# Shaping a minibinder against a pyridoxamine 5'-phosphate oxidase family protein

The surface covered by the binder combined an exposed strand edge near the target's C-terminus with a neighboring patch of aromatic and aliphatic side chains, bordered by loops. The target was a pyridoxamine 5'-phosphate oxidase family protein from the Terrabacteria group, and the binder was an 82-residue miniprotein. Every structure and effect described here was predicted, and no binding measurements were involved.

Target sequence: MNPIASDALATGSPSPAVTFFLGTIGPDGAPHAAGVGGLWQDGNLYFTSNAAMRKARDLAGNPACTFSVRLADIDLVLEGEATRVTETATLEQLAGRFREGGWPAQVEGDAFTAPFSAPSAGPPPWQVYRFVPRVVSGVATAEPYGATRWTF

Starting binder: MRSFSGARVRTEVFFSSNGEVSSAIFDVDMNFSGDPDEVIEEFLEKLKETSNFDKLSPEEKEEALAMARKQLKAFLGFLRRN

Backbone model:
Amino acid sequence: MNPIASDALATGSPSPAVTFFLGTIGPDGAPHAAGVGGLWQDGNLYFTSNAAMRKARDLAGNPACTFSVRLADIDLVLEGEATRVTETATLEQLAGRFREGGWPAQVEGDAFTAPFSAPSAGPPPWQVYRFVPRVVSGVATAEPYGATRWTF
Amino acid sequence: MRSFSGARVRTEVFFSSNGEVSSAIFDVDMNFSGDPDEVIEEFLEKLKETSNFDKLSPEEKEEALAMARKQLKAFLGFLRRN
Repeated sequence: MNPIASDALATGSPSPAVTFFLGTIGPDGAPHAAGVGGLWQDGNLYFTSNAAMRKARDLAGNPACTFSVRLADIDLVLEGEATRVTETATLEQLAGRFREGGWPAQVEGDAFTAPFSAPSAGPPPWQVYRFVPRVVSGVATAEPYGATRWTF
Repeated sequence: MRSFSGARVRTEVFFSSNGEVSSAIFDVDMNFSGDPDEVIEEFLEKLKETSNFDKLSPEEKEEALAMARKQLKAFLGFLRRN
């Protein structure tokens, strides 16, 4: 895991016990939120879920979602889409990254297995999702105050 | 870091003086690619070129640059986490 480059990120960065909150849309338009852990690579967030979990079912029907996280001096909300990663080569590369971070993920078919996961992820196998942000909003929670919106 | 061609950045900075709050908004378009430190400095130089920045007092200019730098650093650092 690479260290965070800025002081603001170092003092409030998420940890395995500190969660991104994923917001998803159900089939009737009902919102759902769940804590997830994840991995950033090349500007995309990767996370996992058993297919039967609400977040996975919602994303299967509608890839639109949000991620929210509180960092040291800024709250970030990211809006975008999450879709499954099923290509074996990509899954193997990601599994290696998760293992480097301490989760012994192994590729099995088009998903992951491992001896343990966070309780909110459900039992194995775990699908792998790629979240691609389109809009990011940051709100300062300490001086100097302000808000920034990045649109890509 | 993933390249973001044609990114639009809207920054609003809040100023407080004697219990009154005011703000200024800056719009910058740029590509987010390459070294994060270079991206931050390019963003700040473009922010200084906006007309709303020119209207600020010296103290407000310093605060606006500090806020903009801090938030972009936080976002770019977040993208490199893990």

At the start, the binder's first strand paired with the target's backbone from Tyr145 to Thr151, while its third helix lay across the hydrophobic patch, which included the target's Trp40 and Trp150. In each round, a script made mutations in the baseline, the best design up to that point.

## 1. R2Y and R8L

With R2Y and R8L, the design ranked lower than the start. In the binder's N-terminal loop, Arg2 had rested against the target's Asp42 and Gly43 and hydrogen-bonded to Asn44, whereas tyrosine only grazed Asp42.

On the first strand, Leu8 lacked the backbone hydrogen bond that Arg8 had made to the target's Thr151. The binder's Arg10 took over that partner and let go of Arg149, so the strand pairing slipped by two residues. Either loss may have mattered, and the baseline stayed.

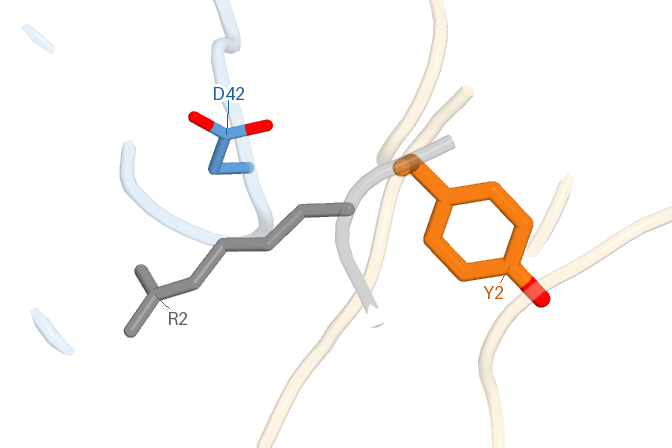
R2Y near the target's Asp42, with the old binder laid onto the new pose, the old side chain in gray, the new one in orange and the target in blue. Each close-up shows one of several predicted models, with close polar atoms joined by dashes; the text counts only contacts that most of the models share.

## 2. L79V and R81S

The mutations L79V and R81S were computed to be favorable. On the third helix, valine kept leucine's contact with the target's Trp40. In the tail, serine, like arginine before it, only brushed the target. The binder's Phe4 also settled against the target's Gly43.

Smaller side chains may have eased the fit here, though the contacts changed too little to say. Both mutations entered the baseline.

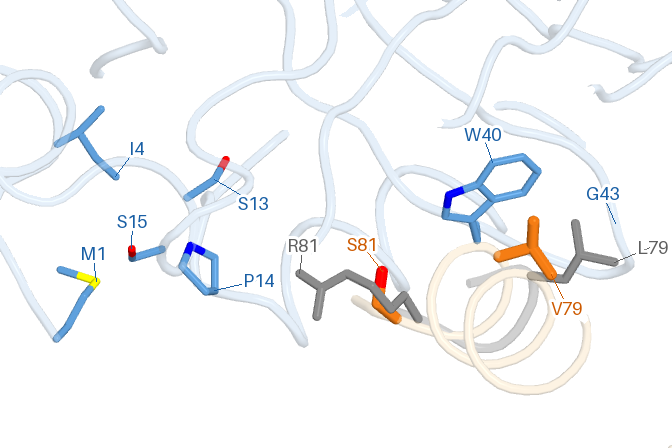
R81S and L79V, with target residues including Met1, Ser13, Trp40 and Gly43.

## 3. F32S and Q71L

Predicted affinity fell with F32S and Q71L. The binder's loop residue Phe32 had leaned on the target's Trp150, and serine made no lasting contact. On the third helix, Gln71 had hydrogen-bonded to the backbone of the target's Gly146 and to both backbone and side chain of Thr148.

Leucine fitted against the target's Ile74, Gly138, Val139, Ala147 and Thr148, but its side chain could form no hydrogen bonds. The strand pairing slipped again. The added nonpolar contact apparently did not repay these losses, and the pair was dropped.

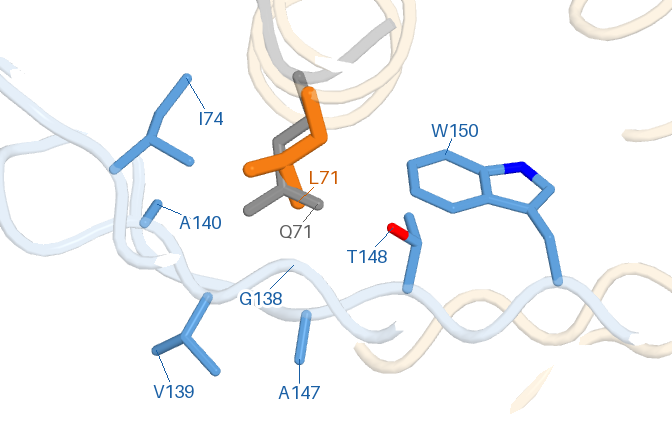
Q71L among target residues including Ile74, Gly138, Val139, Thr148 and Trp150.

## 4. M67Q and N82I

The design carrying M67Q and N82I ranked far lower. On the third helix, Met67 had lain against the target's Pro144 and Gly146, while glutamine hydrogen-bonded to the backbone of Pro144 and Tyr145. At the binder's C-terminus, Ile82 touched the target's Phe20 and Trp40 and, like asparagine, bonded to the Trp40 backbone.

Locally these looked like gains, but the binder moved and its strand changed register, which may have outweighed them. Neither mutation was kept.

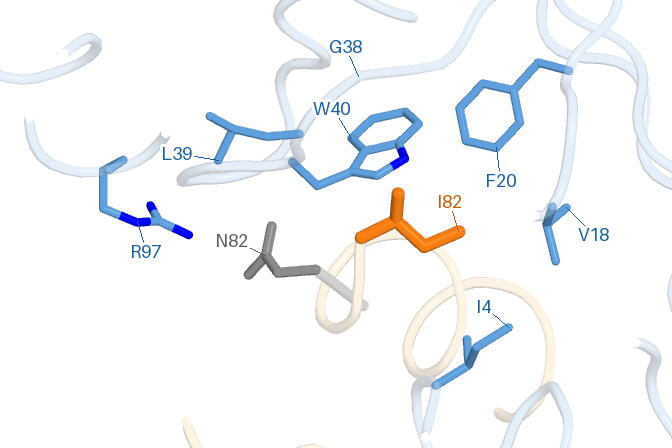
N82I with target residues including Phe20, Leu39, Trp40 and Arg97.

## 5. S3P and G6R

S3P with G6R gave a design expected to be a stronger binder. In the N-terminal loop, Ser3 had only skimmed the target's Gly43, whereas proline sat against both Asp42 and Gly43. On the first strand, Arg6 remained as marginal to the target's Thr151 and Phe152 as glycine had been.

Proline restricts the backbone and offers a compact nonpolar ring, so it may have steadied the loop, but its effect was not separated from arginine's. Both were carried forward.

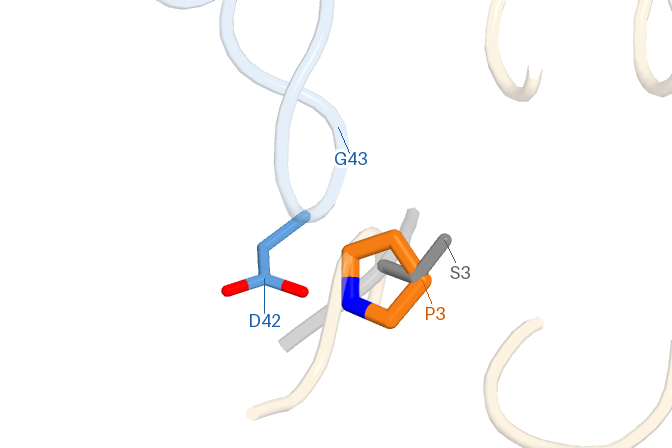
S3P beside the target's Asp42 and Gly43.

## 6. K70Q and F75N

K70Q and F75N, both on the third helix, were computed to be strongly unfavorable. Lys70 had formed a salt bridge with the target's Asp73 and a hydrogen bond to the Glu143 backbone. Neutral glutamine bonded only to the Asp73 backbone.

Phe75 had nestled among the target's Val136, Trp150 and Phe152, of which asparagine reached only Trp150. The binder also repositioned. Losing a charge pair and nonpolar cover together probably explained the drop, and the baseline held.

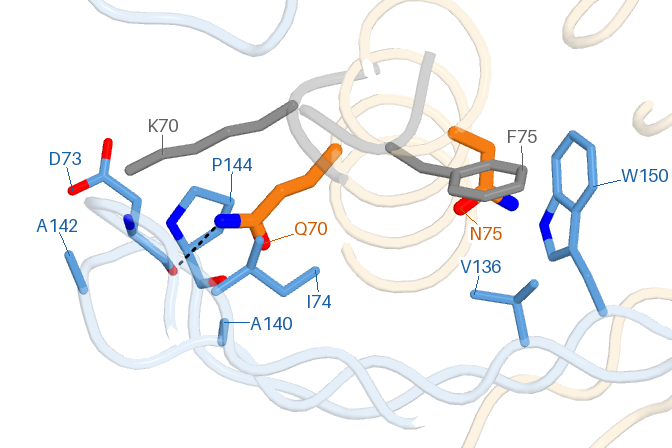
K70Q and F75N, with target residues including Asp73, Ile74, Val136 and Trp150.

## 7. F75K and S81L

With F75K and S81L, predicted affinity fell sharply. Lys75 stretched along the target's Leu76, Val136, Thr148 and Trp150 and hydrogen-bonded to Val136 and Thr148, but lost phenylalanine's contact with Phe152. In the tail, Leu81 met the target's Asp42, where serine had hardly engaged anything.

The strand pairing slipped as well. Burying a charge in a hydrophobic site is costly, and the new bonds may not have covered that cost. The pair was discarded.

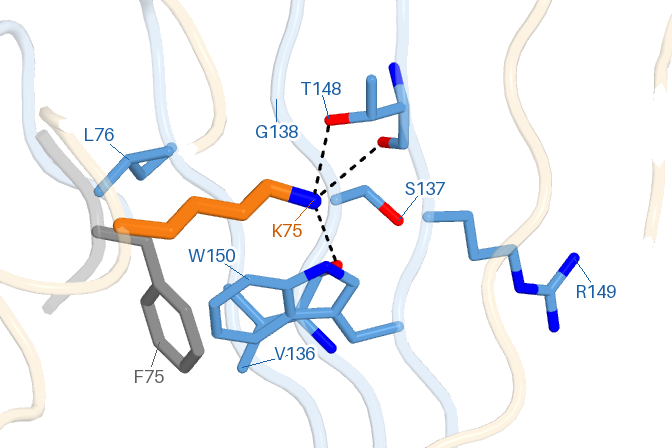
F75K with target residues including Leu76, Val136, Thr148 and Trp150.

## 8. L72A and F75Y

The combination of L72A and F75Y ranked lower. Both helix positions kept their partners: Ala72 still touched the target's Trp150, and Tyr75 still met Val136, Trp150 and Phe152.

Elsewhere, the binder's Lys70 lost its salt bridge to the target's Asp73, and its Gln71 lost the bond to Gly146. A smaller side chain beside an added hydroxyl may have reseated the helix. The baseline was retained.

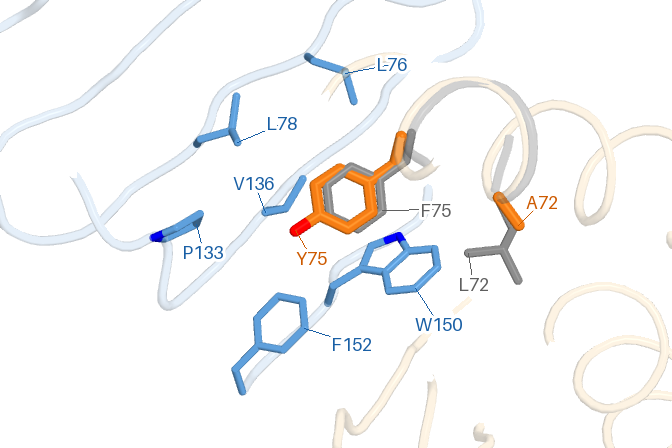
F75Y and L72A, with target residues including Val136, Trp150 and Phe152.

## 9. V79Y and N82L

V79Y and N82L produced what was expected to be a much weaker binder. Tyr79 gave up valine's contact with the target's Trp40, touching Gly43 and hydrogen-bonding to its backbone. Leu82 found no stable partner, whereas asparagine had touched the target's Leu39.

The binder's Pro3 and Phe4 lost contact with the target's Asp42 and Gly43, respectively, suggesting that the large ring crowded the N-terminal loop. Both mutations were left behind.

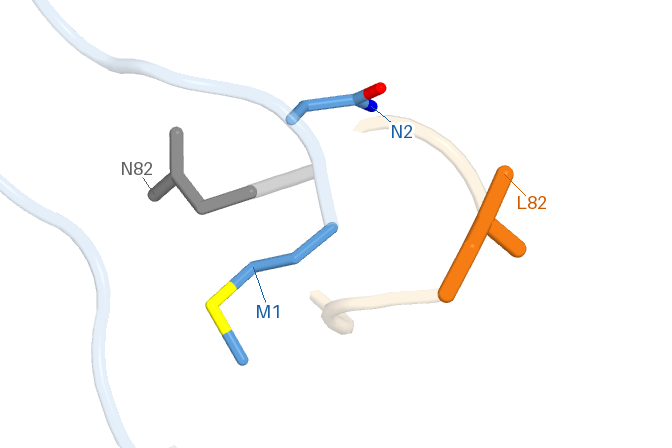
N82L near the target's Met1 and Asn2, with the old binder laid onto the new pose.

## 10. R8K and F32N

After R8K and F32N, the design ranked far below the baseline. Lys8 preserved the charge but lost the backbone bond to the target's Thr151. Asn32 failed to hold the target, whereas phenylalanine had covered Trp150 and Phe152.

The strand slipped, and the binder's Glu12 lost its backbone bond to the target's Ala147. As in round 3, removing Phe32 coincided with a changed register, so the ring may have helped position the strand. The baseline stood.

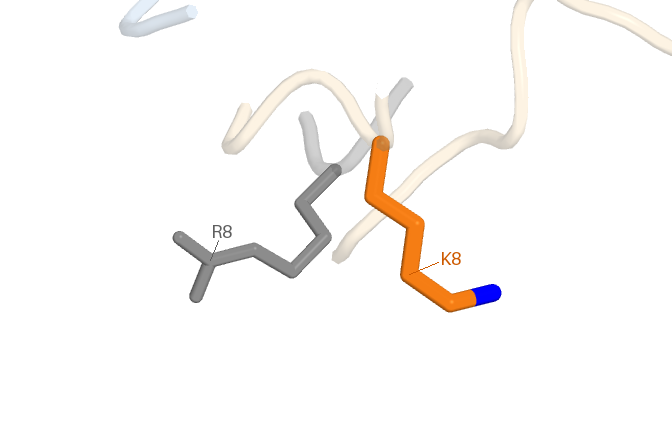
R8K with the old binder laid onto the new pose and no target residue close enough to be drawn.

## 11. Q71H and F78L

Predicted affinity was essentially unchanged by Q71H and F78L. His71 kept a hydrogen bond to the target's Thr148 and touched Ile74, Ala140 and Trp150, although glutamine's bonds to the target backbone disappeared. Farther along the helix, Leu78 held the target's Phe20 and Trp40 but fell short of Val69, Leu71 and Leu76, which phenylalanine had reached.

Either both substitutions were tolerated or their effects offset each other. With no gain, the baseline remained.

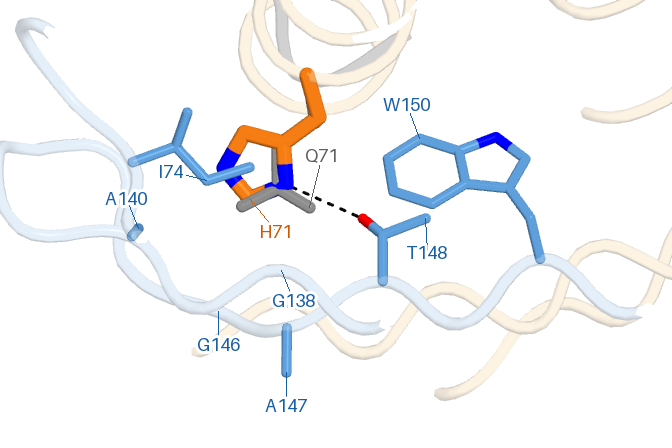
Q71H with target residues including Ile74, Ala140, Thr148 and Trp150.

## 12. R10Y and M67I

R10Y together with M67I was computed to be highly unfavorable. Tyr10 maintained the strand's backbone bond to the target's Arg149. Ile67 stayed on the target's Pro144 and exchanged methionine's Gly146 contact for Tyr145.

Branched isoleucine suits a helix less well than methionine, and tyrosine removed a charge, but the contacts did not explain so large a drop. Neither was adopted.

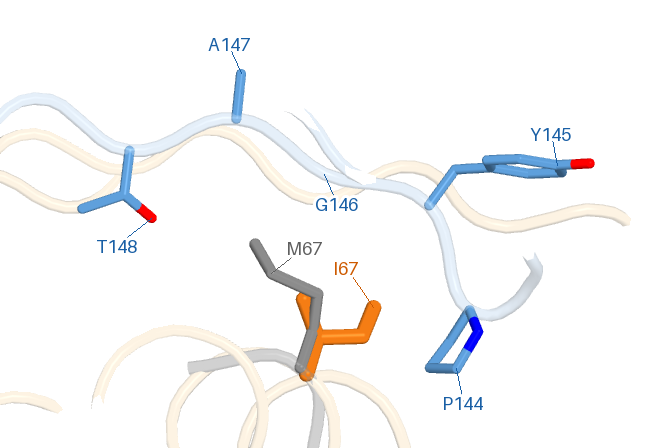
M67I with the target's Pro144 through Thr148.

## 13. R10D and F75H

Predicted affinity dropped steeply with R10D and F75H. Asp10 reversed the charge at its strand position and paired with the backbone of the target's Thr151 in place of Arg149. His75 touched the target's Val136 but neither Trp150 nor Phe152.

The binder's Gln71 also lost its bond to the target's Thr148 backbone. Altered pairing and a smaller, more polar ring were both plausible causes, and the pair was set aside.

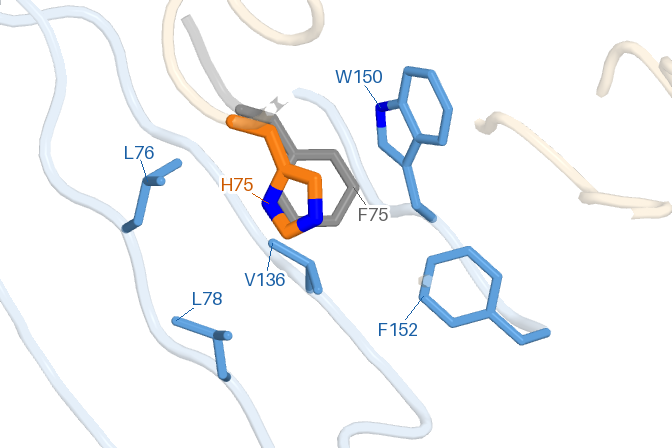
F75H with target residues including Val136, Trp150 and Phe152.

## 14. R2N and G77A

The design with R2N and G77A ranked higher. Arg2 had by then lost any persistent contact, while asparagine rested against the target's Asp42. The binder's Pro3 left Asp42 for the target's Val132 and Pro133, and the backbone of the binder's Met1 hydrogen-bonded to the target's Asn44.

Neither glycine nor alanine at 77 engaged the target, but alanine favors helices and may have firmed up the third one. Loop fit, helix stability or both could have helped. This became the baseline.

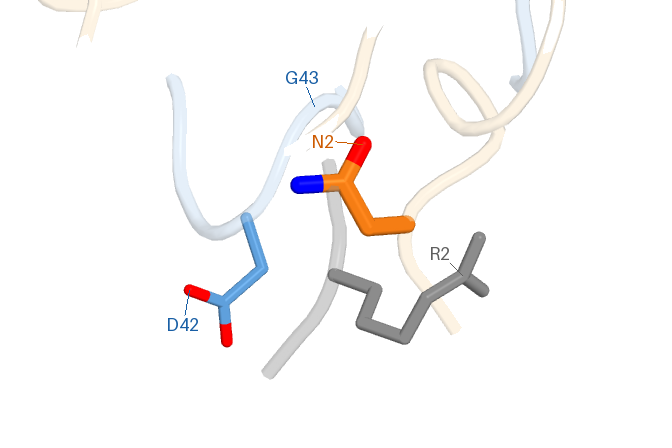
R2N beside the target's Asp42 and Gly43.

## 15. E12M and V79F

With E12M and V79F, the design was expected to be a far weaker binder. Met12 preserved the strand's backbone bond to the target's Ala147. Phe79 kept valine's contact with the target's Trp40, added Gly43, Leu78, Pro133 and Val136, and bonded to the Gly43 backbone.

Meanwhile, the binder's Met1, Asn2 and Pro3 lost their respective contacts with the target's Asn44, Asp42 and Val132. As in round 9, an aromatic at 79 seemed to compete with the N-terminal loop, though losing Glu12 may also have counted. The baseline was unchanged.

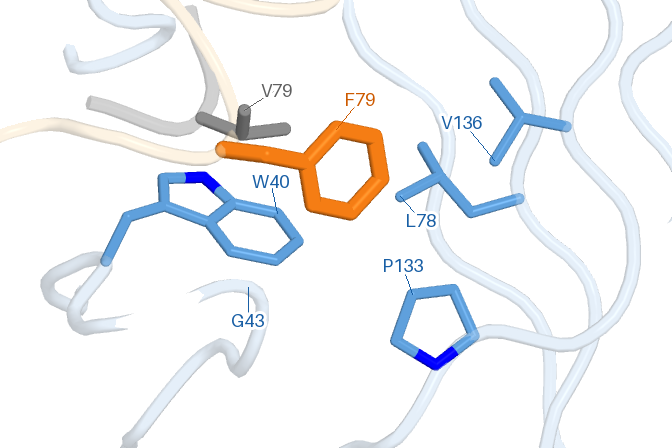
V79F among the target's Trp40, Gly43, Leu78, Pro133 and Val136.

## 16. F4H and T11V

F4H and T11V were computed to be unfavorable. The binder's Phe4 had spanned the target's Gly43, Pro133 and Phe152, whereas histidine met only Asp42. On the strand, Val11 reached the target's Trp150, where threonine had merely brushed Ala147 and Thr148.

The binder's Pro3 also left the target's Val132 and Pro133, suggesting that phenylalanine had helped seat the loop. The pair was not retained.

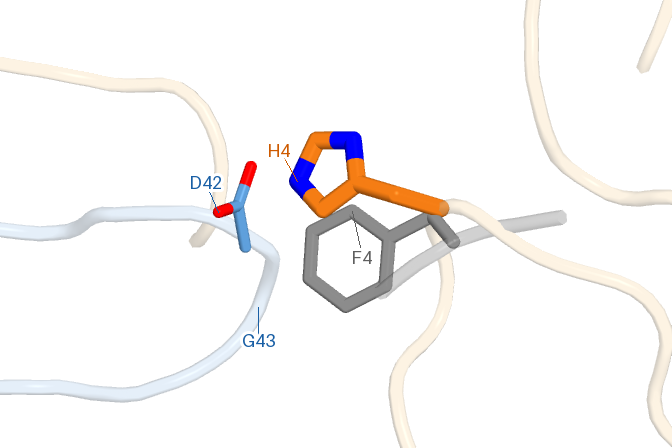
F4H near the target's Asp42 and Gly43, with the old binder laid onto the new pose.

## What the predictions favored

The best design came from round 14 and carried R2N, S3P, G6R, G77A, L79V and R81S. It ranked far higher than the start and had a confidently predicted interface.

Final binder: MNPFSRARVRTEVFFSSNGEVSSAIFDVDMNFSGDPDEVIEEFLEKLKETSNFDKLSPEEKEEALAMARKQLKAFLAFVRSN

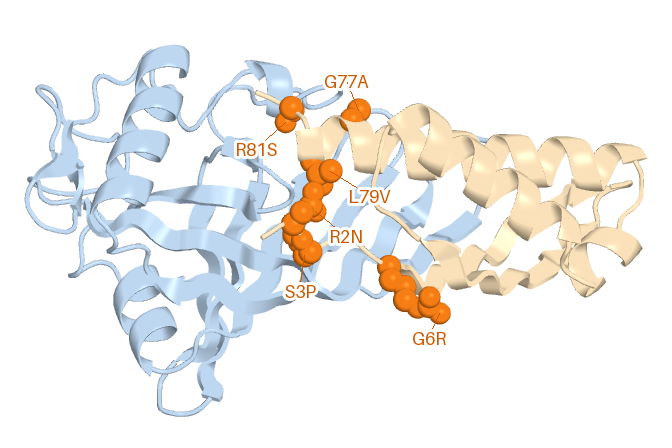
The whole final complex, with the target in pale blue, the binder in pale orange and the side chains that differ from the start as orange spheres.

Because mutations came in pairs, the preferences at single positions remained inferences. The predictions favored a strand held in register, with binder positions 8, 10, 12 and 14 bonded to the backbone of the target's Thr151, Arg149, Ala147 and Tyr145. Every design in which that pairing slipped ranked lower.

They favored phenylalanine at binder positions 4, 32 and 75, gathered around the target's Phe152, with the latter two also covering Trp150. Along the helix, they favored methionine at 67 against the target's Pro144, lysine at 70 opposite Asp73, a hydrogen-bonding side chain at 71 for Thr148, and a hydrophobic one at 78 against Phe20 and Trp40.

Near the target's Asp42 and Gly43, they favored a compact arrangement of Asn2, Pro3 and Val79 from the binder. The changes to avoid were aromatic bulk at 79, polar replacements for the phenylalanines at 4, 32 and 75, and extra local contacts gained at the expense of the strand pairing or the N-terminal loop.